# Reading the interface between a minibinder and a HIT-like protein

The target, a HIT-like protein from Bacillota: MDDCIFCKIANKEIPSTKIYEDEYVYAFLDLNPQAKHHALIIPKQHSLSDINDIDEDNCEIIGRMFYAAKKVSDILGISKSGVRIINNTGKDAHQTVRHIHIHVLGGQDMAERLI

The starting binder, 88 residues long: GVKLKLKIYKIEDLGDGTYIFVYYLQIEVNNKKYYSFGELFLKEKPSAEVVAKKIIKMVEKNKELFEENFEKIRKGIKEFLEEYFLNQ

The target's site includes a hydrophobic patch formed by helical I5, F6 and I9 and strand residue F28. Its loops contribute I14 to T17, L31 to P33 and H94 to R98, and K91 sits in a helix. The binder meets this surface mainly with three strands and its first helix.

Every structure and effect on binding described here is computed, not measured. Each step makes replacements in the running best, initially the starting binder.

## Step 1: V to T at position 22, E to P at 39, F to I at 41

Problem: Binder V22, in strand 2, touches target I5 and V97. In strand 3, E39 hydrogen-bonds to target T96 and F41 meets target H94. What happens to binding when all three are replaced?

Solution: Predicted binding drops sharply, and no reliable complex emerges. Proline cannot keep glutamate's hydrogen bond and may distort the strand, though any of the replacements could contribute.

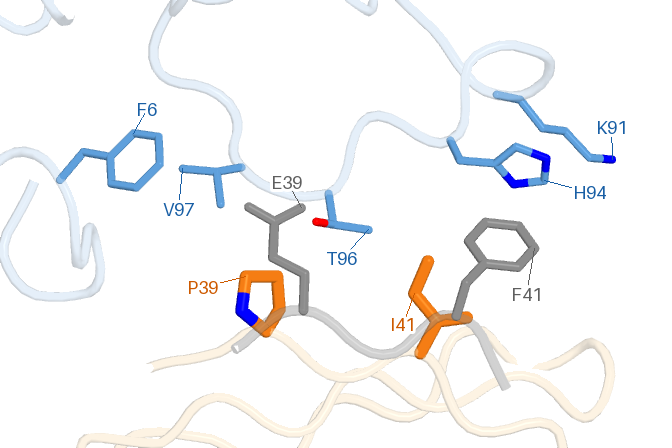
E to P at 39 and F to I at 41 near target H94 and T96, with old side chains gray, new ones orange and target residues blue. Throughout, dashed lines are the polar contacts of just the one model drawn; some don't hold up in repeat predictions, and the text doesn't count them.

## Step 2: S to G at position 36, M to V at 58

Problem: Binder S36, in strand 3, hydrogen-bonds to target D30, while helical M58 rests against target N32. Would these replacements compromise the binder's hold?

Solution: Yes, the modelled hold weakens. Both new residues only graze the target, and binder E12 loses its salt bridge to target R98, suggesting a wider shift in fit.

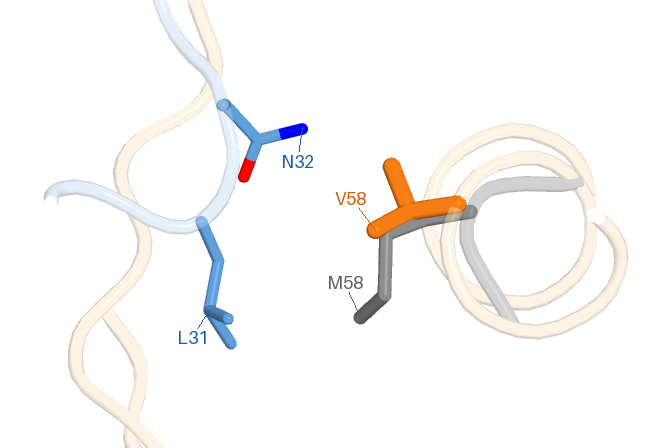
M to V at 58 near target L31 and N32, with the old binder overlaid on the new pose.

## Step 3: Y to F at position 9, K to Q at 10, M to V at 58

Problem: In binder strand 1, Y9 touches target D3, I5 and K8, while K10 bonds to the target's T96 backbone near R98. Binder M58 meets target N32. Is this variant an improvement or a regression?

Solution: A predicted improvement, and it becomes the running best. F9 contacts target I5, K8 and I14, and V58 still meets target N32. Q10 keeps the backbone bond without placing a positive charge beside target R98. Reduced repulsion and a more hydrophobic ring may both help.

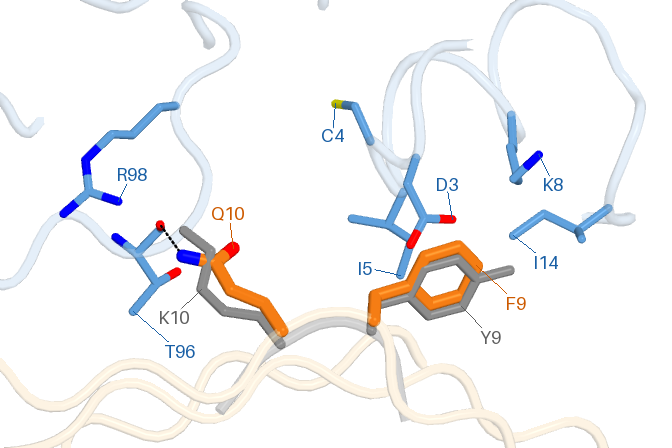
Y to F at 9 and K to Q at 10, with target I5, K8, I14, T96 and R98.

## Step 4: Y to L at position 35, F to P at 37, N to H at 62

Problem: In binder strand 3, Y35 touches target P15 and S16, and F37 touches target F6, F28, D30 and L40. Helical N62 bonds to the target's L31 backbone. Would these replacements help or hurt?

Solution: They are predicted to hurt. H62 keeps its bond, but L35 lacks tyrosine's backbone bond to target L31, and P37 shifts to target I5 and I9. Lost aromatic packing may contribute.

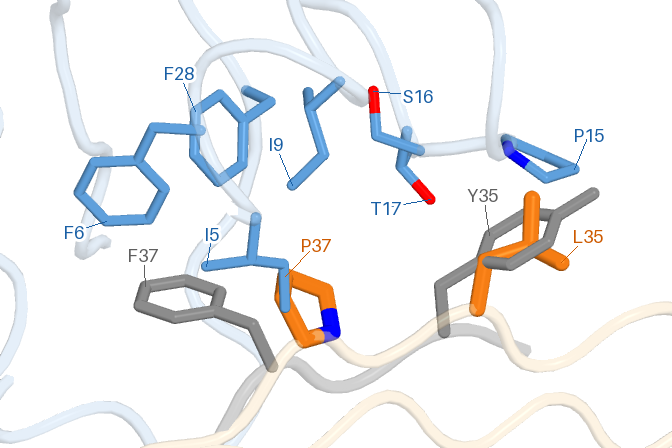
F to P at 37 and Y to L at 35, with target I5, I9, P15 and F28.

## Step 5: Y to L at position 35, S to G at 36

Problem: Binder Y35 touches target P15 and S16 and pairs with the target's L31 backbone. S36 bonds to target D30. What happens to binding with leucine and glycine here?

Solution: Computed binding stays about level, and the pair is not kept. Hydrogen bonds to target D30 and L31 disappear, but binder Y23 and L25 settle against target L31, perhaps compensating.

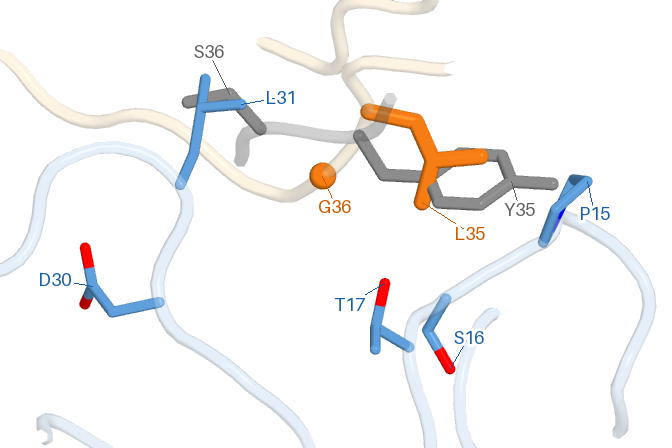
Y to L at 35 and S to G at 36, with target P15, S16, D30 and L31.

## Step 6: F to M at position 9, I to S at 20, Y to K at 35

Problem: Binder F9 touches target I5, K8 and I14, I20 in strand 2 meets target T96, and Y35 covers target P15 and S16. Would these replacements loosen the hold?

Solution: Yes, severely in the prediction, which finds no dependable docking. Giving up two rings and a branched hydrophobe probably removes too much packing.

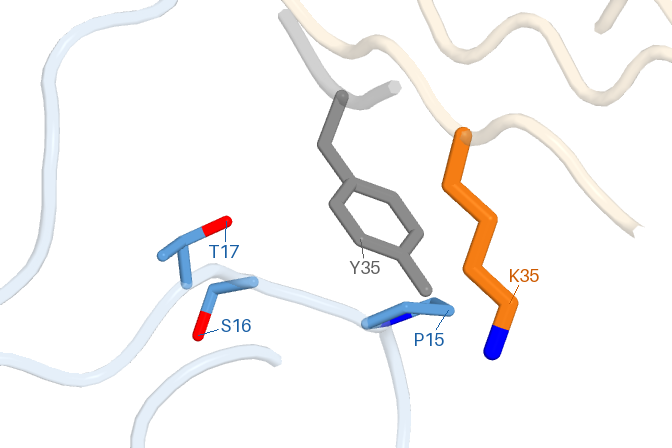
Y to K at 35 beside target P15, S16 and T17.

## Step 7: Q to K at position 10, Y to F at 35, F to P at 37

Problem: Binder Q10 bonds to the target's T96 backbone, Y35 covers target P15 and S16, and F37 reaches target F6 and F28. Is the variant an improvement or a regression?

Solution: A large predicted regression. F35 retains the packing, but P37 touches only target I9, and K10 restores positive charge near target R98. Sparse contact and repulsion plausibly add up.

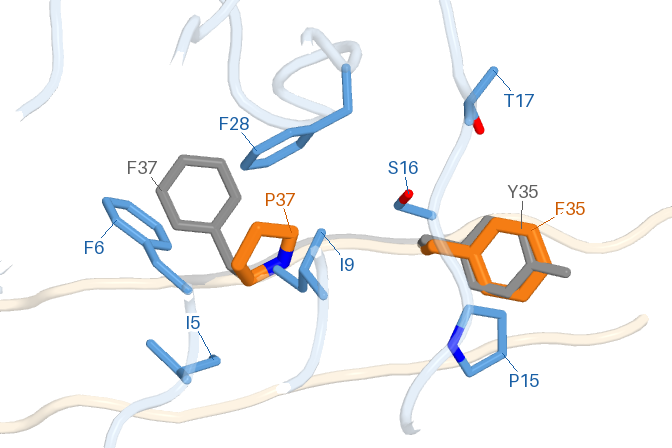
F to P at 37 and Y to F at 35, with target I9, P15, S16 and F28.

## Step 8: E to R at position 12, S to R at 36, F to Y at 41

Problem: Binder E12, in strand 1, forms a salt bridge with target R98. S36 bonds to target D30, and F41 touches target K91 and H94. Would these replacements help or hurt?

Solution: They hurt predicted binding greatly, leaving the binder's placement uncertain. R12 probably repels target R98, and R36 may crowd the interface.

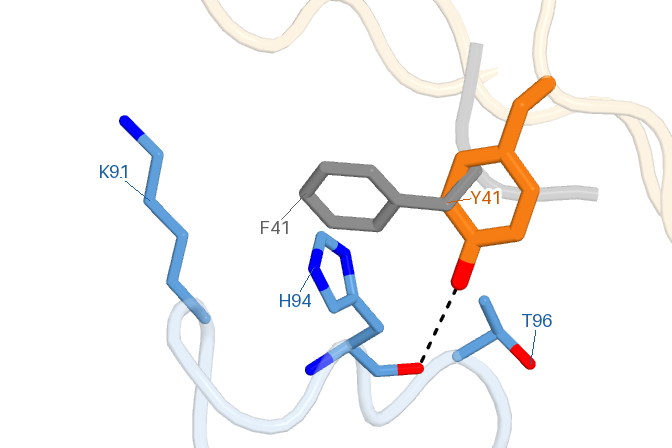
F to Y at 41 near target K91, H94 and T96.

## Step 9: D to E at position 16, I to H at 20, Y to F at 24

Problem: Binder loop residue D16 pairs with the charge of target K91, and I20 meets target T96. Y24, in strand 2, touches target I14 and bonds to the target's P15 backbone. How does binding respond?

Solution: Modelled binding falls steeply, with no trustworthy contacts to inspect. Phenylalanine lacks tyrosine's hydrogen-bonding hydroxyl, and histidine may fit poorly in isoleucine's place.

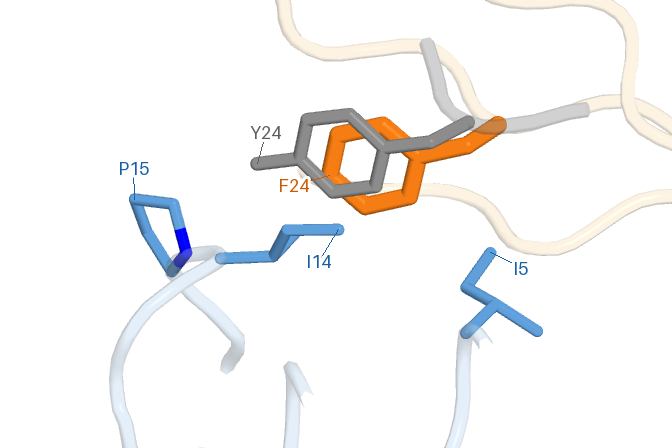
Y to F at 24 beside target I5, I14 and P15.

## Step 10: Y to E at position 35, E to Y at 39

Problem: Binder Y35 covers target P15 and S16, while E39 bonds to target T96 and touches target V97. Would this swap compromise the hold?

Solution: Yes, the expected hold is far weaker, and no convincing arrangement appears. A charge may suit target P15 poorly, and tyrosine may be too bulky at binder position 39.

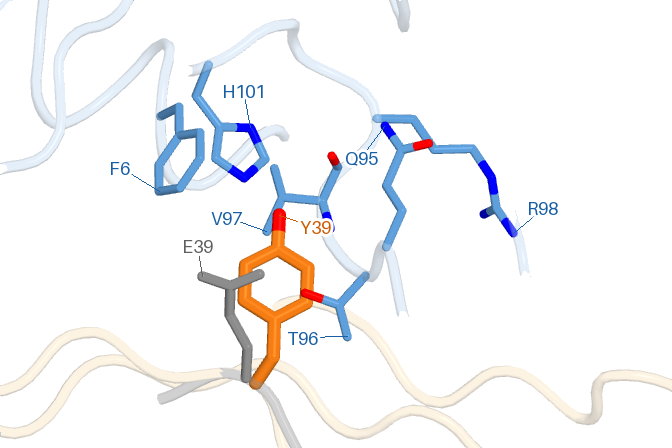
E to Y at 39 near target T96 and V97, with the variant overlaid on the earlier pose.

## Step 11: I to V at position 11, L to K at 65

Problem: Binder I11, in strand 1, has no lasting target contact, and L65, in helix 1, only brushes target L31. Is the variant an improvement or a regression?

Solution: A computed improvement, and both replacements carry forward. V11 and K65 engage the target no more than their predecessors, so the contacts do not explain the gain.

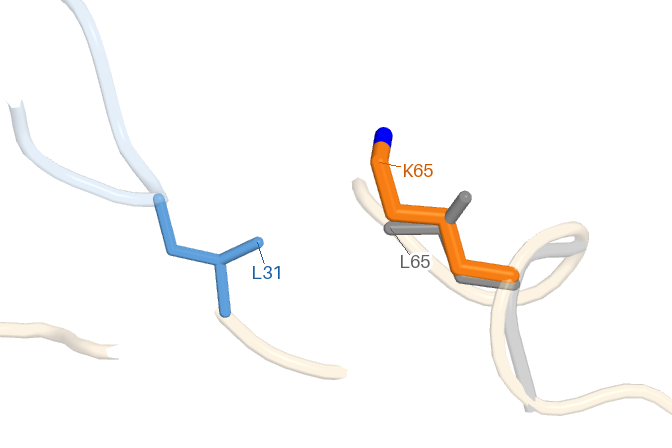
L to K at 65 near target L31.

## Step 12: Y to L at position 35, S to G at 36, F to P at 37

Problem: Binder Y35 meets target P15, S16 and L31. S36 and the F37 backbone bond to target D30, and F37 now touches target I5, I9, S16 and F28. Would replacing this stretch help or hurt?

Solution: It is predicted to help, giving a new running best. Despite lost hydrogen bonds, P37 nestles against target I5, F6, I9 and F28, L35 still covers target P15 and S16, and binder Y23 gains target L31.

Proline accompanies losses in steps 4 and 7, where binder S36 remains. Flexible glycine may let its rigid neighbour seat properly, although other differences prevent a clean comparison.

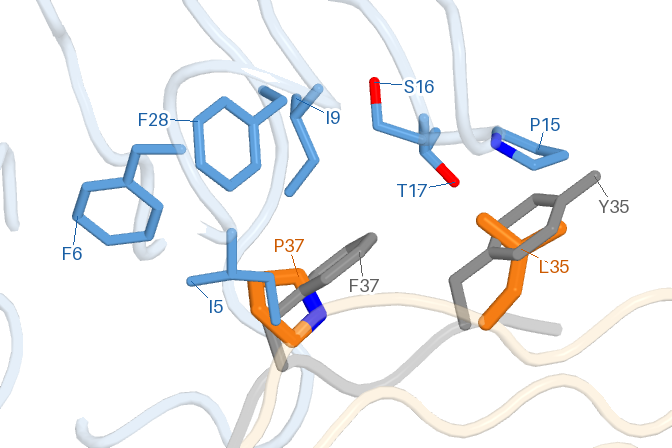
F to P at 37 and Y to L at 35, with target I5, F6, I9, P15 and F28.

## Step 13: F to I at position 9, Y to L at 24

Problem: Binder F9 and Y24 both touch target I14, and Y24 bonds to the target's P15 backbone. What happens to binding with aliphatic side chains here?

Solution: Predicted binding decreases greatly, and the complex is poorly defined. Hydrophobicity alone may not substitute for the rings' reach and tyrosine's hydroxyl.

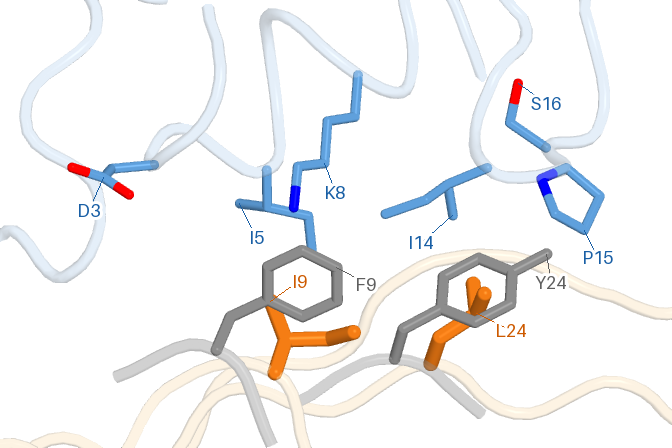
Y to L at 24 and F to I at 9, with target I5, K8, I14 and P15.

## Step 14: K to I at position 33, K to R at 54, N to H at 62

Problem: Binder K33 lies in strand 3, and K54 and N62 in helix 1. None now touches the target consistently. Would these replacements compromise the hold?

Solution: Yes, the modelled hold weakens drastically. The new residues also lack persistent target contacts, which leaves the loss unexplained.

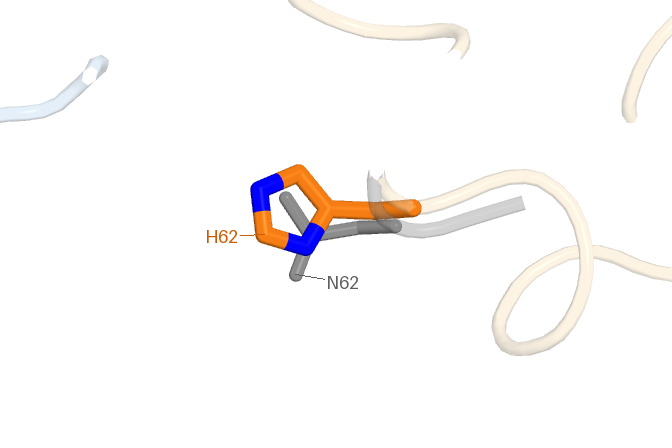
N to H at 62, with no target residue near enough to draw.

## Step 15: E to W at position 12, Y to I at 24, F to N at 41

Problem: Binder E12 pairs with target R98, Y24 meets target I14 and P15, and F41 meets target K91 and H94. Is the variant an improvement or a regression?

Solution: A large computed regression, without a credible bound structure. Removing a salt bridge, a hydrogen bond and aromatic packing together probably costs too much.

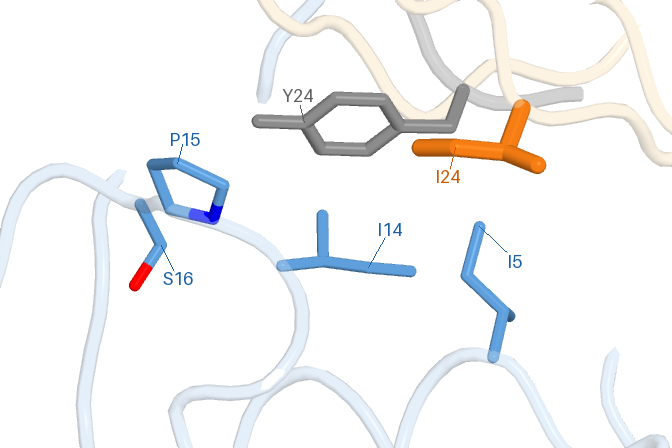
Y to I at 24 near target I14, P15 and S16.

## Step 16: K to Y at position 43, G to M at 76

Problem: Binder K43, in a loop, and G76, in helix 2, have no regular target partners. Would these replacements help or hurt?

Solution: Neither, really: predicted binding is similar, and the running best stands. Y43 bonds to target H94, and binder Q10 regains its bond to target T96, while M76 stays unengaged. Extra hydrogen bonds may merely replace bonds to water.

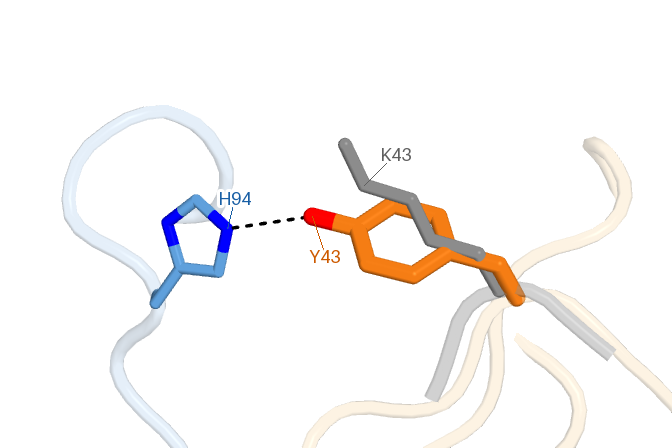
K to Y at 43 beside target H94.

## Step 17: F to L at position 9, E to M at 39

Problem: Binder F9 touches target I5, K8 and I14, and E39 bonds to target T96. What do these replacements do to binding?

Solution: Expected binding drops steeply, and the binder cannot be placed reliably. Methionine is a poor hydrogen-bond partner, and leucine may cover less surface than the ring.

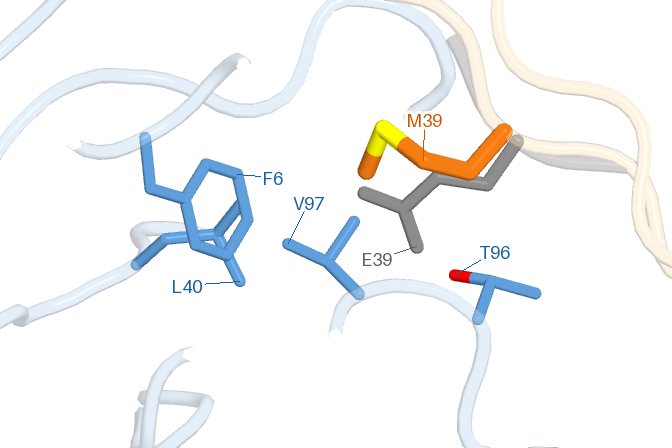
E to M at 39 near target F6, L40, T96 and V97.

## Step 18: F to H at position 9, G to M at 36, P to V at 37

Problem: Binder F9 meets target I5, K8 and I14, G36 skims target L31, and P37 occupies the hydrophobic patch. Would these replacements loosen the hold?

Solution: Yes, greatly in the model, with no clear bound arrangement. Histidine adds polarity near hydrophobic partners, and losing glycine and proline may reshape the strand.

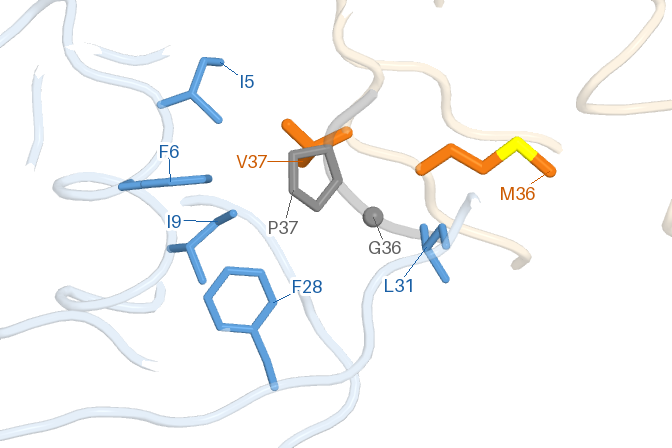
P to V at 37 and G to M at 36, with target I5, F6, I9, F28 and L31.

## What this target wants from a binder

The best design comes from step 12: GVKLKLKIFQVEDLGDGTYIFVYYLQIEVNNKKYLGPGELFLKEKPSAEVVAKKIIKVVEKNKEKFEENFEKIRKGIKEFLEEYFLNQ

It carries F9, Q10 and V58 from step 3, V11 and K65 from step 11, and L35, G36 and P37 from step 12. Its predicted binding is far better than the starting binder's.

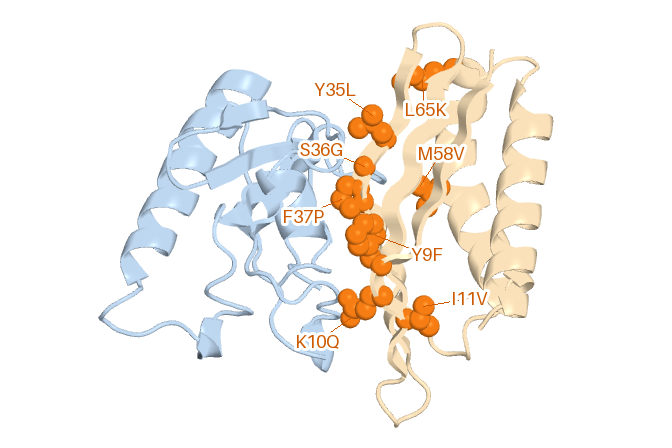
The final complex, with the target pale blue, the binder pale orange and side chains that differ from the start as orange spheres.

The predictions favor a hydrophobic centre: binder F9 against target I5 and I14, V22 against target I5 and V97, Y24 bonding to the target's P15 backbone, and L35 over target P15. Binder P37 suits the patch around target F6 and F28 when accompanied by L35 and G36, while binder Y23, L25 and Y34 surround target L31.

Around that centre, they favor complementary polar groups: acidic binder E12 and D16 facing target R98 and K91, E39 bonding to target T96, and a neutral residue at position 10. Binder I20 and F41 add nonpolar contact with target T96 and H94, respectively.

They disfavor variants that put positive charge near target R98, charge binder position 35, replace F9, Y24 or E39, or introduce P37 beside S36. Because every step combines replacements, these preferences remain inferences about individual positions.